# Fitting an antibody around a turn between two helices

A glycine sat at the heart of this site, in a short turn between two helices. With no side chain, glycine leaves its backbone open to an approaching partner. The target was a bacterial transcriptional activator domain-containing protein from Streptomyces sp. 150FB, possibly just one domain of it, and the binder was an antibody Fv.

Target sequence: MAHRAELRLHALESLSRAHREAGHFGRSLDAALLAVAGEPLRESARREAIDTYLAEGNTVEAVRHFVEFRRLLREDLGLPPRPRCAR

Starting antibody: VH: QVQLVQSGAEVKKPGSSVKVSCKASGGTLSTLVISWVRQAPGQGLEWMGGIISLLDYTNYAQKFQGRVTITADESTSTAYMELSSLRSEDTAVYYCARLGQRSSDGGSVSYGGLDIWGQGTTVTVSS VL: QSALTQPASVSASPGQSITISCTGTSSHIGSSNGISWYQQHPGKAPKLLIFDVSKRPSGVSHRFSGSKSGNTASLTISGLQAEDEADYYCASTGAYNRVVFGTGTKVTVL

This is the structural model for those sequences.
């Protein structure tokens, strides 16, 4: 289950990049946002969405998307301390 | 209401540098999209570059690439534009301006416009 | 280097309508909706009149309207008034917040 989910998320990110490079920003964003929905704290999925927003000229949505991501990260970091693990 | 307040007028010699500040009040600089625009006497508006400080993203007009540096200090809510190797042609009023736009329901792209401007900073370059 | 061309000047009598053109490339105008218009009185900072081709910010008179056809954007000022005497600039905002201004138009109210 975890391996299949990771492969799906990676495929969605690659699809988003390919559509963005082809100038198909709607399809690029759809793929990136599906990856974000699958794992909201996944930085690589957020980066694909932000890059698509910037490439189509929707700069305010790029900023709003990052603010939401940062908010979720702060809420996650505010949970009880977790065991430190090797990085 | 967000306001942009710029540093005061400057007189500079050719070959030197100038650094103009743009302080945001009534809002948070990190969520602002700031452009720098100049206007030489009797001339039109000229975009120099801009910064999206939250994303650590800076973009420059080709004409100024290599001479202009745009930065932001989130702790003081201040953006900066530094222009080096000054020439007499750089005599102008320098503006900072914020990109304003509303989120669009239904997924439509909204590019916005420069809806809040600083008061301008006059930079005079003379020998 | 400006990619957007405007007439240098336009004049009309009070009460008349004028249209200011802004011509550019397909990438700046024809296939882009990032068109904005600015009014500038002498010694003042520019003021946003129109964004996204035809949208008016709160507080801007309905006498100002924007449109686009092909590679030309247009600003129309209806019911011309003395205070409309100013310089007017179009701009195109594109990817990664890049902005290109037009050459500017001086409007004179006769």
């Amino acid at each position: 289950m975890a391996h299949r989910a990771e492969l799906r998320l990676h495929a969605l990110e690659s699809l988003s990049r390919a559509h963005r490079e082809a100038g198909h920003f709607g399809r690029s964003l759809d793929a990136a946002l599906l990856a974000v929905a699958g794992e909201p704290l996944r930085e690589s999925a957020r980066r694909e969405a932000i890059d698509t927003y910037l490439a189509e000229g929707n700069t305010v949505e790029a900023v709003r998307h990052f603010v939401e991501f940062r908010r979720l990260l702060r809420e996650d970091l505010g949970l009880p301390p977790r065991p430190r693990c090797a990085r | 209401q967000v306001q942009l307040v710029q540093s005061g007028a400057e007189v500079k010699k050719p070959g030197s540098s100038v650094k103009v500040s743009c302080k945001a009040s009534g809002g948070t600089l990190s969520t602002l999209v700031i452009s720098w625009v100049r206007q030489a006497p009797g001339q039109g508006l000229e975009w120099m570059g801009g910064i999206i400080s939250l994303l650590d993203y800076t973009n420059y007009a080709q004409k100024f690439q290599g001479r202009v540096t745009i930065t932001a200090d989130e702790s003081t809510s201040t953006a900066y534009m530094e222009l080096s190797s000054l020439r007499s042609e750089d005599t102008a009023v320098y503006y900072c301006a914020r990109l304003g736009q509303r989120s669009s329901d239904g997924g439509s792209v909204s590019y916005g416009g420069l809806d809040i401007w600083g008061q301008g900073t006059t930079v005079t370059v003379s020998s | 280097q400006s990619a957007l061309t405007q007439p240098a000047s336009v004049s009309a009598s009070p009460g008349q309508s004028i249209t200011i053109s802004c011509t550019g490339t397909s990438s700046h105008i024809g296939s882009s909706n990032g068109i904005s218009w600015y009014q500038q009185h002498p010694g003042k900072a520019p003021k946003l009149l129109i964004f996204d081709v035809s949208k008016r910010p709160s507080g801007v008179s309905h006498r100002f309207s924007g449109s686009k056809s092909g590679n030309t954007a247009s600003l129309t000022i209806s019911g011309l008034q003395a205070e409309d005497e100013a310089d007017y600039y179009c701009a195109s905002t594109g990817a990664y917040n890049r902005v290109v201004f037009g050459t500017g138009t001086k409007v004179t109210v006769l």

All structures and effects on binding were computed, and none was tested by experiment.

H: and L: mark the antibody's heavy and light chains, each numbered sequentially, and residues without a prefix belong to the target. Our glycine was Gly57. At the start, CDR-H3 lay over its turn, CDR-L3 met the preceding helix at Leu54 and Ala55, and CDR-H2 reached across to Phe66 on the following helix. At each step, a script made substitutions in the best design so far, which served as the comparison.

## H:Q101E and L:Y96M

This pair was predicted to be harmful. H:Gln101 in CDR-H3 had rested against Val60, while L:Tyr96 in CDR-L3 covered Leu54 and Ala55 and shared a backbone hydrogen bond with Leu54. The variant could not be placed reliably on the target. A charge beside a valine may have been costly, as may trading a flat ring for flexible methionine.

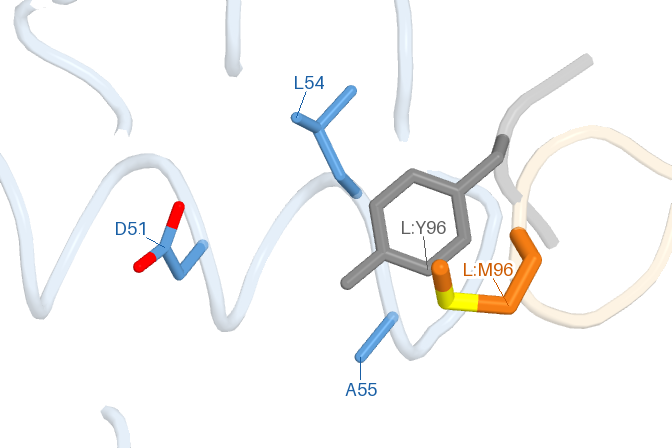
L:Y96M near Asp51, Leu54 and Ala55, with the old side chain gray, the new one orange and the target's residues blue. Dashes in these pictures mark polar contacts in a single prediction; only those that persist from model to model count as bonds in the text.

## H:L54M and H:Y111W

Predicted binding was reduced. H:Leu54 in CDR-H2 had leaned on Phe66, and H:Tyr111 in CDR-H3 had touched Gly57 and hydrogen-bonded to the Glu56 backbone. The new arrangement was uncertain. Both replacements kept a hydrophobic character, but methionine is unbranched and tryptophan lacks tyrosine's hydroxyl, so either could have spoiled the fit.

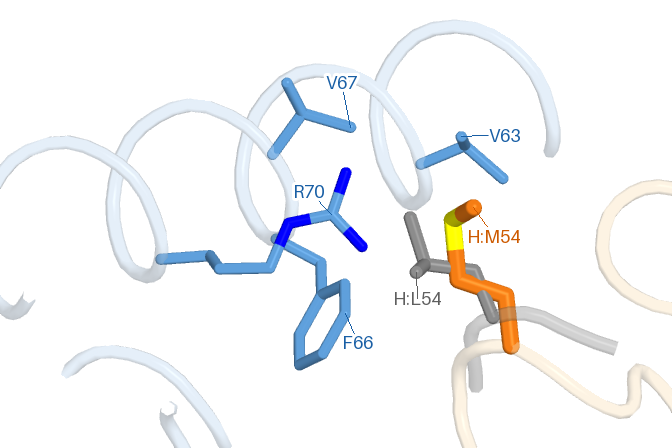
H:L54M near Val63, Phe66, Val67 and Arg70.

## L:Y96D and L:N97H

These CDR-L3 substitutions made the antibody much less likely to bind, by the model. L:Asn97 had only grazed Thr59, whereas L:Tyr96 had covered Leu54 and Ala55. No dependable pose emerged. Aspartate plausibly suited that nonpolar patch poorly, though the bulkier histidine may also have mattered.

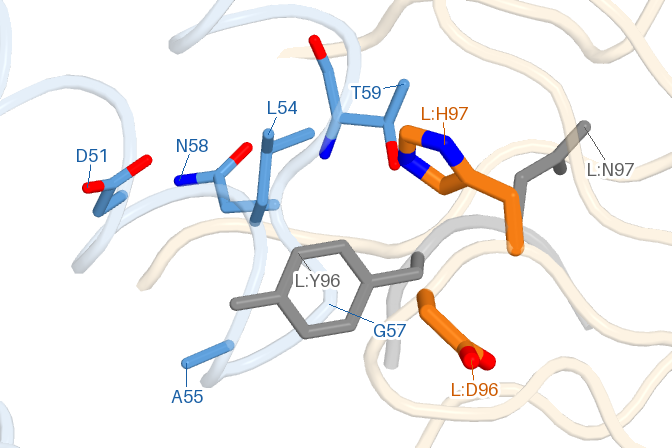
L:Y96D and L:N97H overlaid on the earlier pose, near Leu54, Ala55, Gly57 and Thr59.

## H:T28I and H:S103T

Together, these were predicted to diminish binding. H:Thr28 in CDR-H1 had no consistent partner, and H:Ser103 in CDR-H3 merely brushed Glu61 and Arg64. Yet the variant's position on the target became uncertain, which such marginal contacts did not explain.

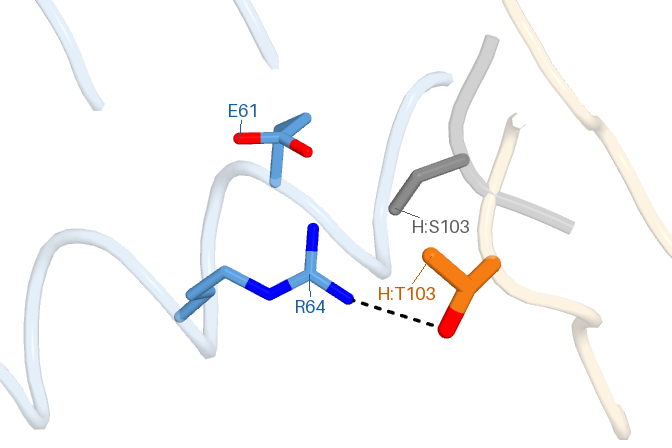
H:S103T near Glu61 and Arg64.

## H:L55I and L:A95Y

The model rated this pair harmful to binding. H:Leu55 in CDR-H2 had nestled among Ile50, Leu54, Ala62 and Phe66, and L:Ala95 in CDR-L3 had touched Ala55. The variant found no clear placement. Isoleucine branches closer to the backbone than leucine and may have fitted the hydrophobic pocket badly, or tyrosine may have crowded the light-chain contact.

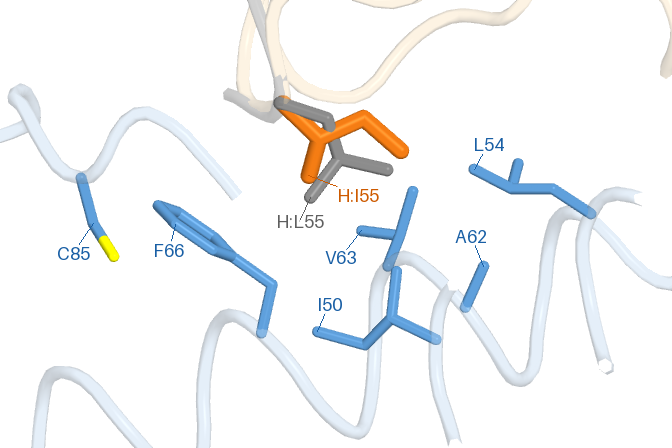
H:L55I among Ile50, Leu54, Ala62, Val63 and Phe66.

## H:V109Y and L:Y96Q

Predicted binding fell sharply. H:Val109 in CDR-H3 had lain against Glu56 and Asn58, and the new tyrosine's contacts could not be established. Glutamine, meanwhile, replaced the ring over Leu54 and Ala55 with a polar side chain, so the result could not be pinned on H:Tyr109.

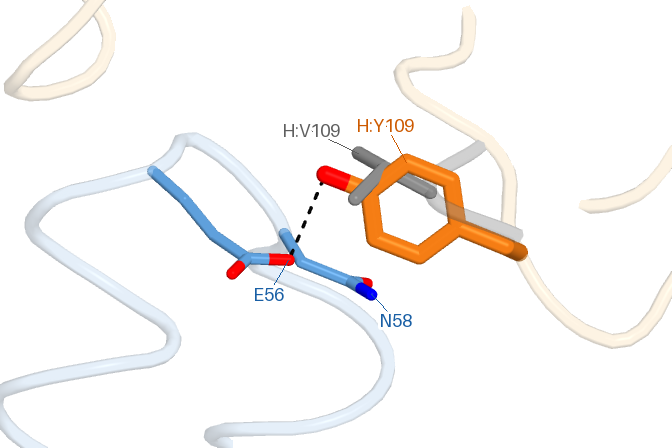
H:V109Y beside Glu56 and Asn58.

## H:L54N and L:Y96N

The two asparagines were predicted to be very harmful. Small amides replaced the leucine against Phe66 and the tyrosine against Leu54 and Ala55, leaving no trustworthy pose. A likely reason was lost hydrophobic contact, since an amide gives up water reluctantly unless it finds a new hydrogen-bonding partner.

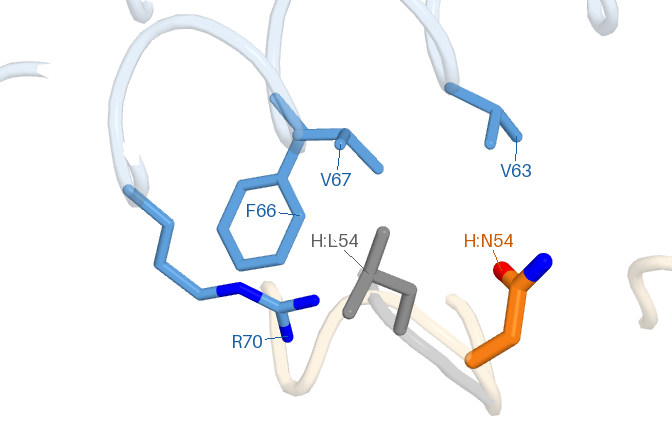
H:L54N near Val63, Phe66, Val67 and Arg70.

## H:V109W and L:A95Q

Predicted binding was improved, and this became the best design so far. H:Trp109 kept valine's contacts with Glu56 and Asn58 and extended to Gly57, which H:Tyr111 no longer touched. L:Gln95 reached Phe25, where alanine had met Ala55. The unchanged H:Gln101 also gained hydrogen bonds to the backbone of Gly57 and Thr59 and to the Thr59 side chain.

A broad indole ring can lie close to a glycine-containing turn, and it may have helped seat CDR-H3. Because the substitutions came together, however, neither could take the credit alone.

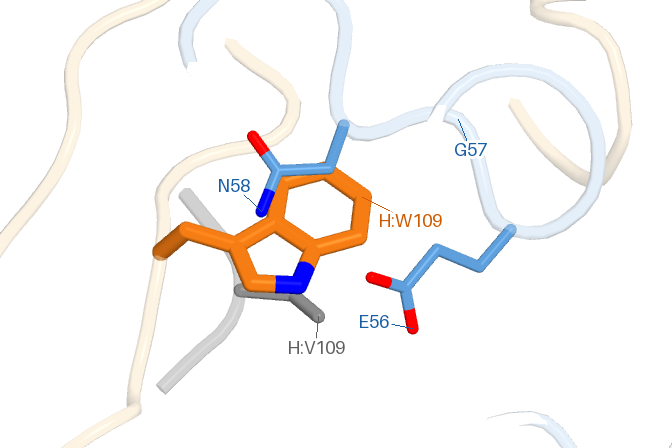
H:V109W beside Glu56, Gly57 and Asn58.

## H:I52S and H:Q101D

With these substitutions, the model made binding far less likely. H:Ile52 in CDR-H2 had pressed against Thr59, and H:Gln101 had hydrogen-bonded along the backbone at Gly57, Thr59 and Val60. The variant's pose was unresolved. Serine offers little nonpolar surface, while aspartate is shorter than glutamine and cannot donate hydrogen bonds as an amide does. Both plausibly loosened the hold around Thr59.

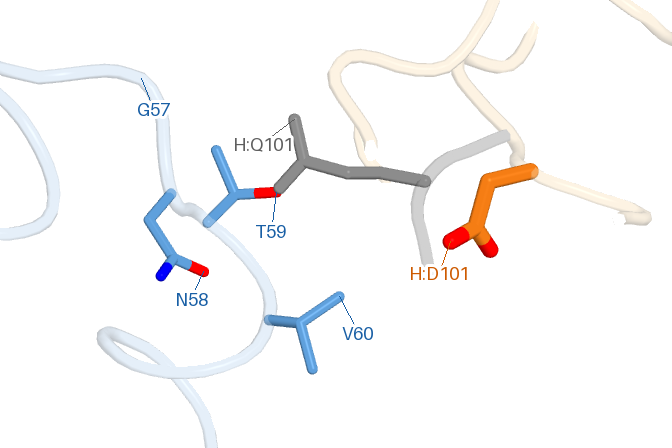
H:Q101D overlaid on the earlier pose, near Gly57, Asn58, Thr59 and Val60.

## H:W109Y and H:Y111G

This combination was predicted to diminish binding. H:Tyr109 retained only Asn58 from tryptophan's contacts. H:Gly111 just skimmed Gly57, without tyrosine's hydrogen bond to the Glu56 backbone. H:Gln101 also lost its bonds to Gly57 and Thr59, suggesting that the aromatic residues had helped position their neighbor.

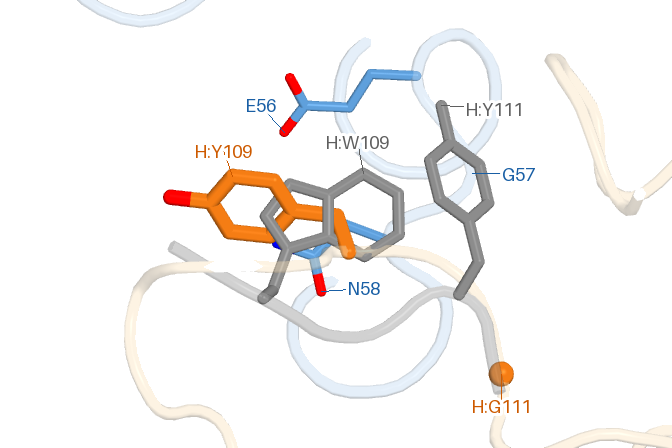
H:W109Y and H:Y111G beside Glu56, Gly57 and Asn58.

## H:Q101L and H:W109L

Predicted binding was greatly reduced. H:Leu101 touched Val60 and Val63 but could not reproduce glutamine's side-chain hydrogen bonds, and H:Leu109 reached only Asn58. The backbone bonds from H:Tyr111 to Glu56 and from L:Asn97 to Gly57 disappeared too. New contacts elsewhere, including H:Leu99 and L:Asn97 with Thr59, evidently did not compensate. The turn seemed to need polar partners as well as cover.

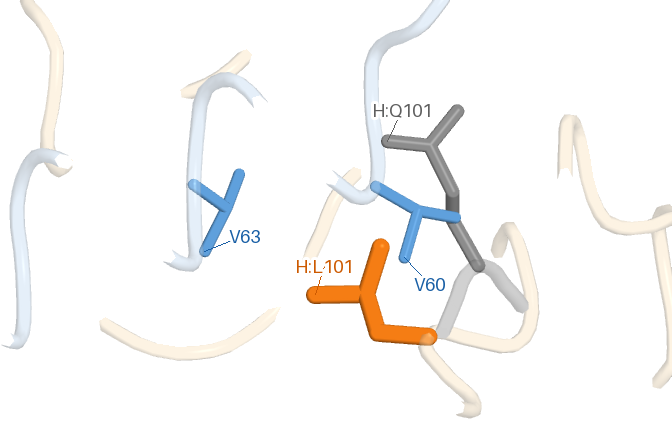
H:Q101L near Val60 and Val63, with the earlier antibody overlaid on the new pose.

## H:Y57F and L:N97T

This variant was less likely to bind, by the model. In CDR-H2, H:Phe57 met Leu54 just as tyrosine had. L:Thr97, however, lost asparagine's hydrogen bond to the Gly57 backbone and made only glancing contact with Leu54 and Thr59. H:Tyr111 lost its bond to Glu56, and L:Tyr96 its backbone bond to Ala55, although L:Gln95 gained contact there. The shorter, branched threonine looked the likelier cause.

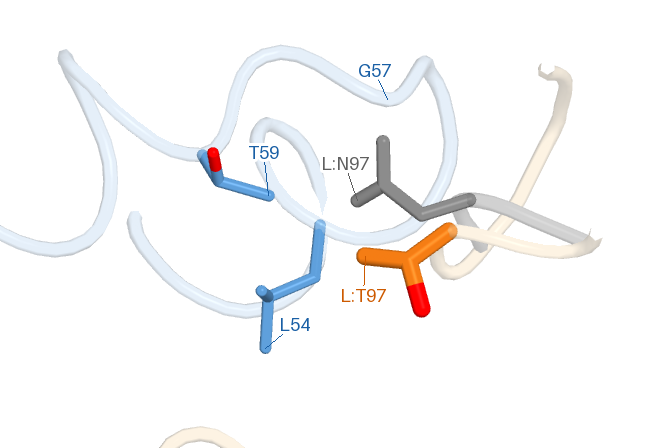
L:N97T near Leu54, Gly57 and Thr59.

## L:Y96T and L:N97T

The model predicted severe harm from these threonines. L:Tyr96 had formed backbone hydrogen bonds with Leu54 and Ala55, and L:Asn97 had bonded to Gly57. No credible pose remained. Threonine still has the backbone groups for such bonds, but adjacent branched side chains may have reshaped CDR-L3 while covering less of the target.

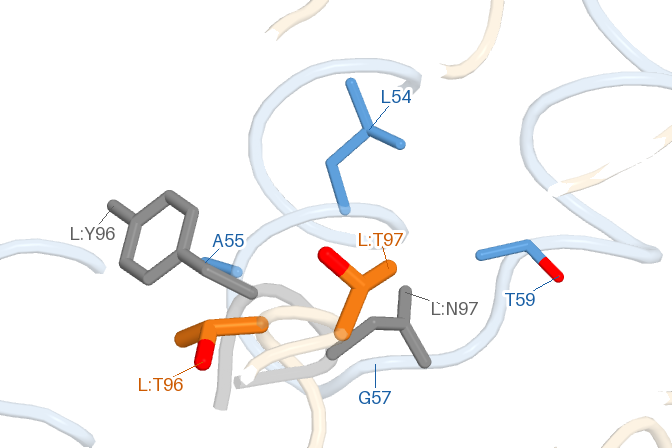
L:Y96T and L:N97T overlaid on the earlier pose, near Leu54, Ala55, Gly57 and Thr59.

## H:Y57F and L:I29M

This pairing was predicted to boost binding, and it was carried forward as the best design so far. H:Phe57 again preserved the Leu54 contact, while neither isoleucine nor methionine at L:29 in CDR-L1 consistently touched the target. Elsewhere, H:Leu55 gained Val63 and H:Tyr111 regained Gly57. H:Gln101 bonded to Asn58, giving up its bonds to the Gly57 backbone and Thr59 side chain, and L:Asn97 also lost its Gly57 bond.

The hydroxyl at H:57 thus appeared dispensable, which strengthened the suspicion of L:N97T in the earlier pairing. The direct contacts did not explain the gain, and neither substitution was tested alone.

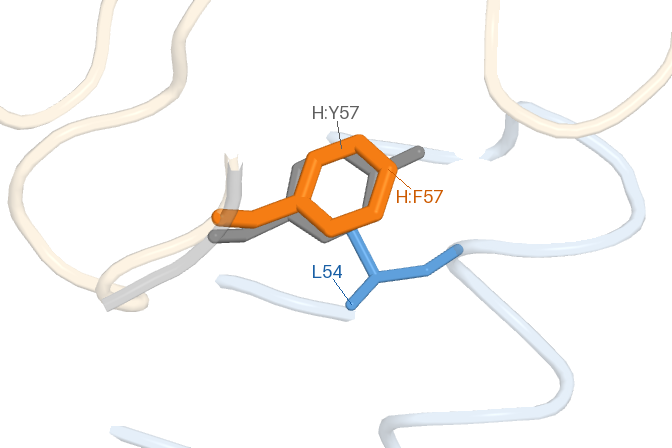
H:Y57F beside Leu54.

## L:Y96R and L:N97I

Predicted binding dropped steeply. L:Tyr96 had covered Leu54 and Ala55, and L:Asn97 had by now been hydrogen-bonding to Thr59. The variant's placement was unreliable. Isoleucine has no polar group to serve that threonine, and arginine's charge may have sat poorly on the nonpolar patch, even with Asp51 nearby.

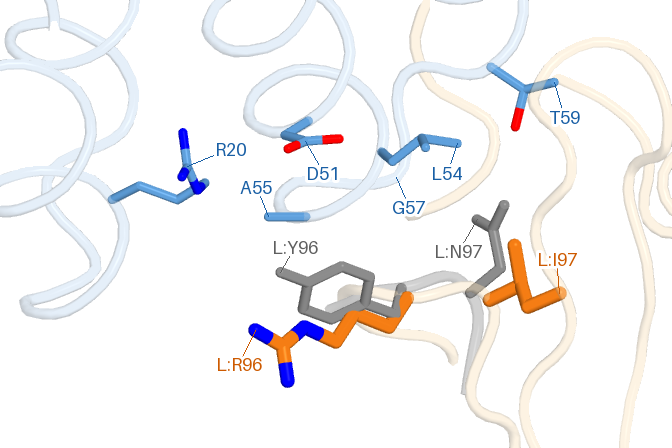
L:Y96R and L:N97I overlaid on the earlier pose, near Arg20, Asp51, Leu54, Ala55 and Thr59.

## H:F57D and L:Y96D

Both aspartates together were predicted to be highly harmful. The rings they replaced had each touched Leu54, one from each antibody chain, and without them the model settled on no firm pose. Surrounding a leucine with carboxylates probably sacrificed hydrophobic contact and added the cost of stripping water from charges.

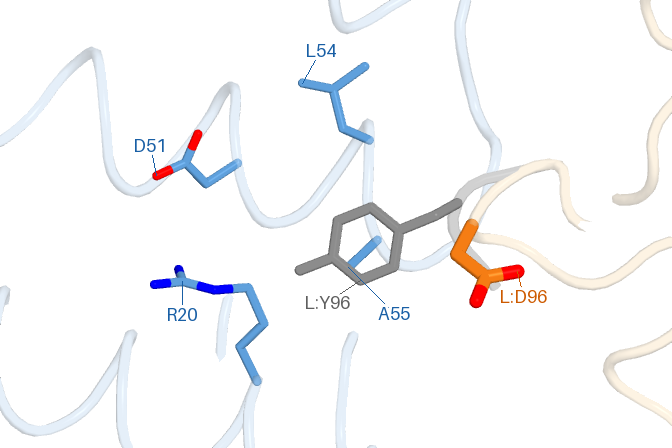
L:Y96D overlaid on the earlier pose, near Arg20, Asp51, Leu54 and Ala55.

## H:L55P and L:Y96H

The antibody became much less likely to bind, according to the model. H:Leu55 had occupied the pocket lined by Leu54, Ala62, Val63 and Phe66, with L:Tyr96 over Leu54 and Ala55. The new contacts could not be determined. Proline has less reach and may have bent CDR-H2, while histidine offers a smaller, more polar ring than tyrosine.

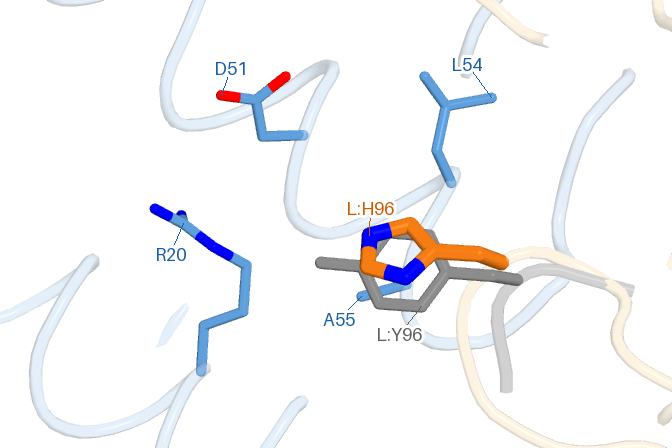
L:Y96H near Arg20, Asp51, Leu54 and Ala55.

## H:W109G and L:M29I

This pair was predicted to diminish binding greatly. H:Gly109 kept none of tryptophan's contacts with Glu56, Gly57 and Asn58, and the restored L:Ile29 stayed clear of the target. H:Gln101 lost Asn58 and H:Thr31 lost Val63, although L:Gln95 gained Ala55. Uncovering the turn was the most plausible cause, but an indirect effect from L:29 could not be excluded.

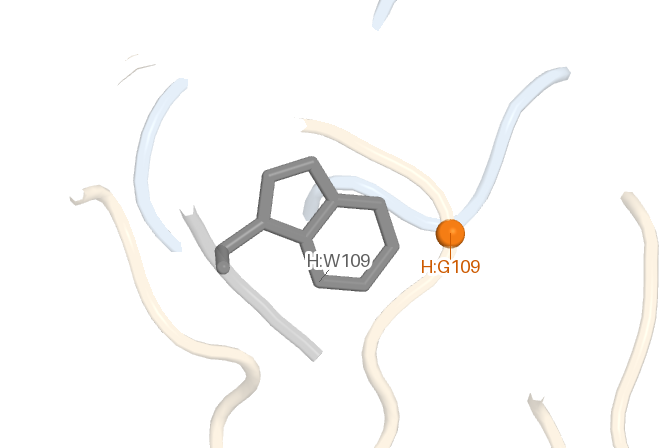
H:W109G, with the earlier antibody overlaid on the new pose and no target residue close enough to draw.

## The resulting design

The best design overall carried H:Y57F, H:V109W, L:I29M and L:A95Q. Its predicted binding was greatly improved over the start, and its interface was modeled with confidence.

Final antibody: VH: QVQLVQSGAEVKKPGSSVKVSCKASGGTLSTLVISWVRQAPGQGLEWMGGIISLLDFTNYAQKFQGRVTITADESTSTAYMELSSLRSEDTAVYYCARLGQRSSDGGSWSYGGLDIWGQGTTVTVSS VL: QSALTQPASVSASPGQSITISCTGTSSHMGSSNGISWYQQHPGKAPKLLIFDVSKRPSGVSHRFSGSKSGNTASLTISGLQAEDEADYYCASTGQYNRVVFGTGTKVTVL

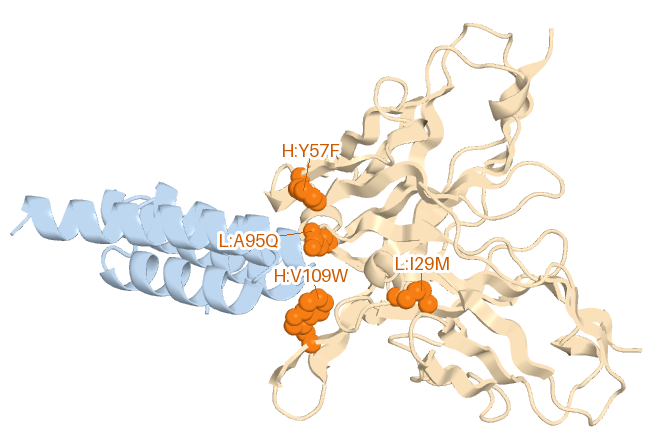
The final complex, with the target pale blue, the antibody pale orange and the side chains that differ from the start shown as orange spheres.

## What the predictions favored

Because every step changed two residues, these preferences were inferences. At the turn, the predictions favored broad aromatic cover together with hydrogen bonding. H:Trp109 spanned Glu56, Gly57 and Asn58, and H:Tyr111 bonded to the Glu56 backbone. Amides supplied further bonds, from H:Gln101 to Asn58 and the backbone of Thr59 and Val60, and from L:Asn97 to Thr59.

On the helices, they favored well-fitted nonpolar surface: H:Leu55 in the pocket between Leu54 and Phe66, H:Leu54 against Phe66, and aromatic rings at H:57 and L:96 against Leu54. H:Val33 and H:Ile52 flanked Thr59, while H:Thr31 touched Val63 and L:Gln95 reached Phe25.

The changes to avoid were charged or small polar residues at those hydrophobic contacts, loss of the amides at H:101 and L:97, and smaller side chains in place of H:Trp109. Every variant that replaced L:Tyr96 was predicted to bind less well, so the predictions favored keeping that tyrosine too.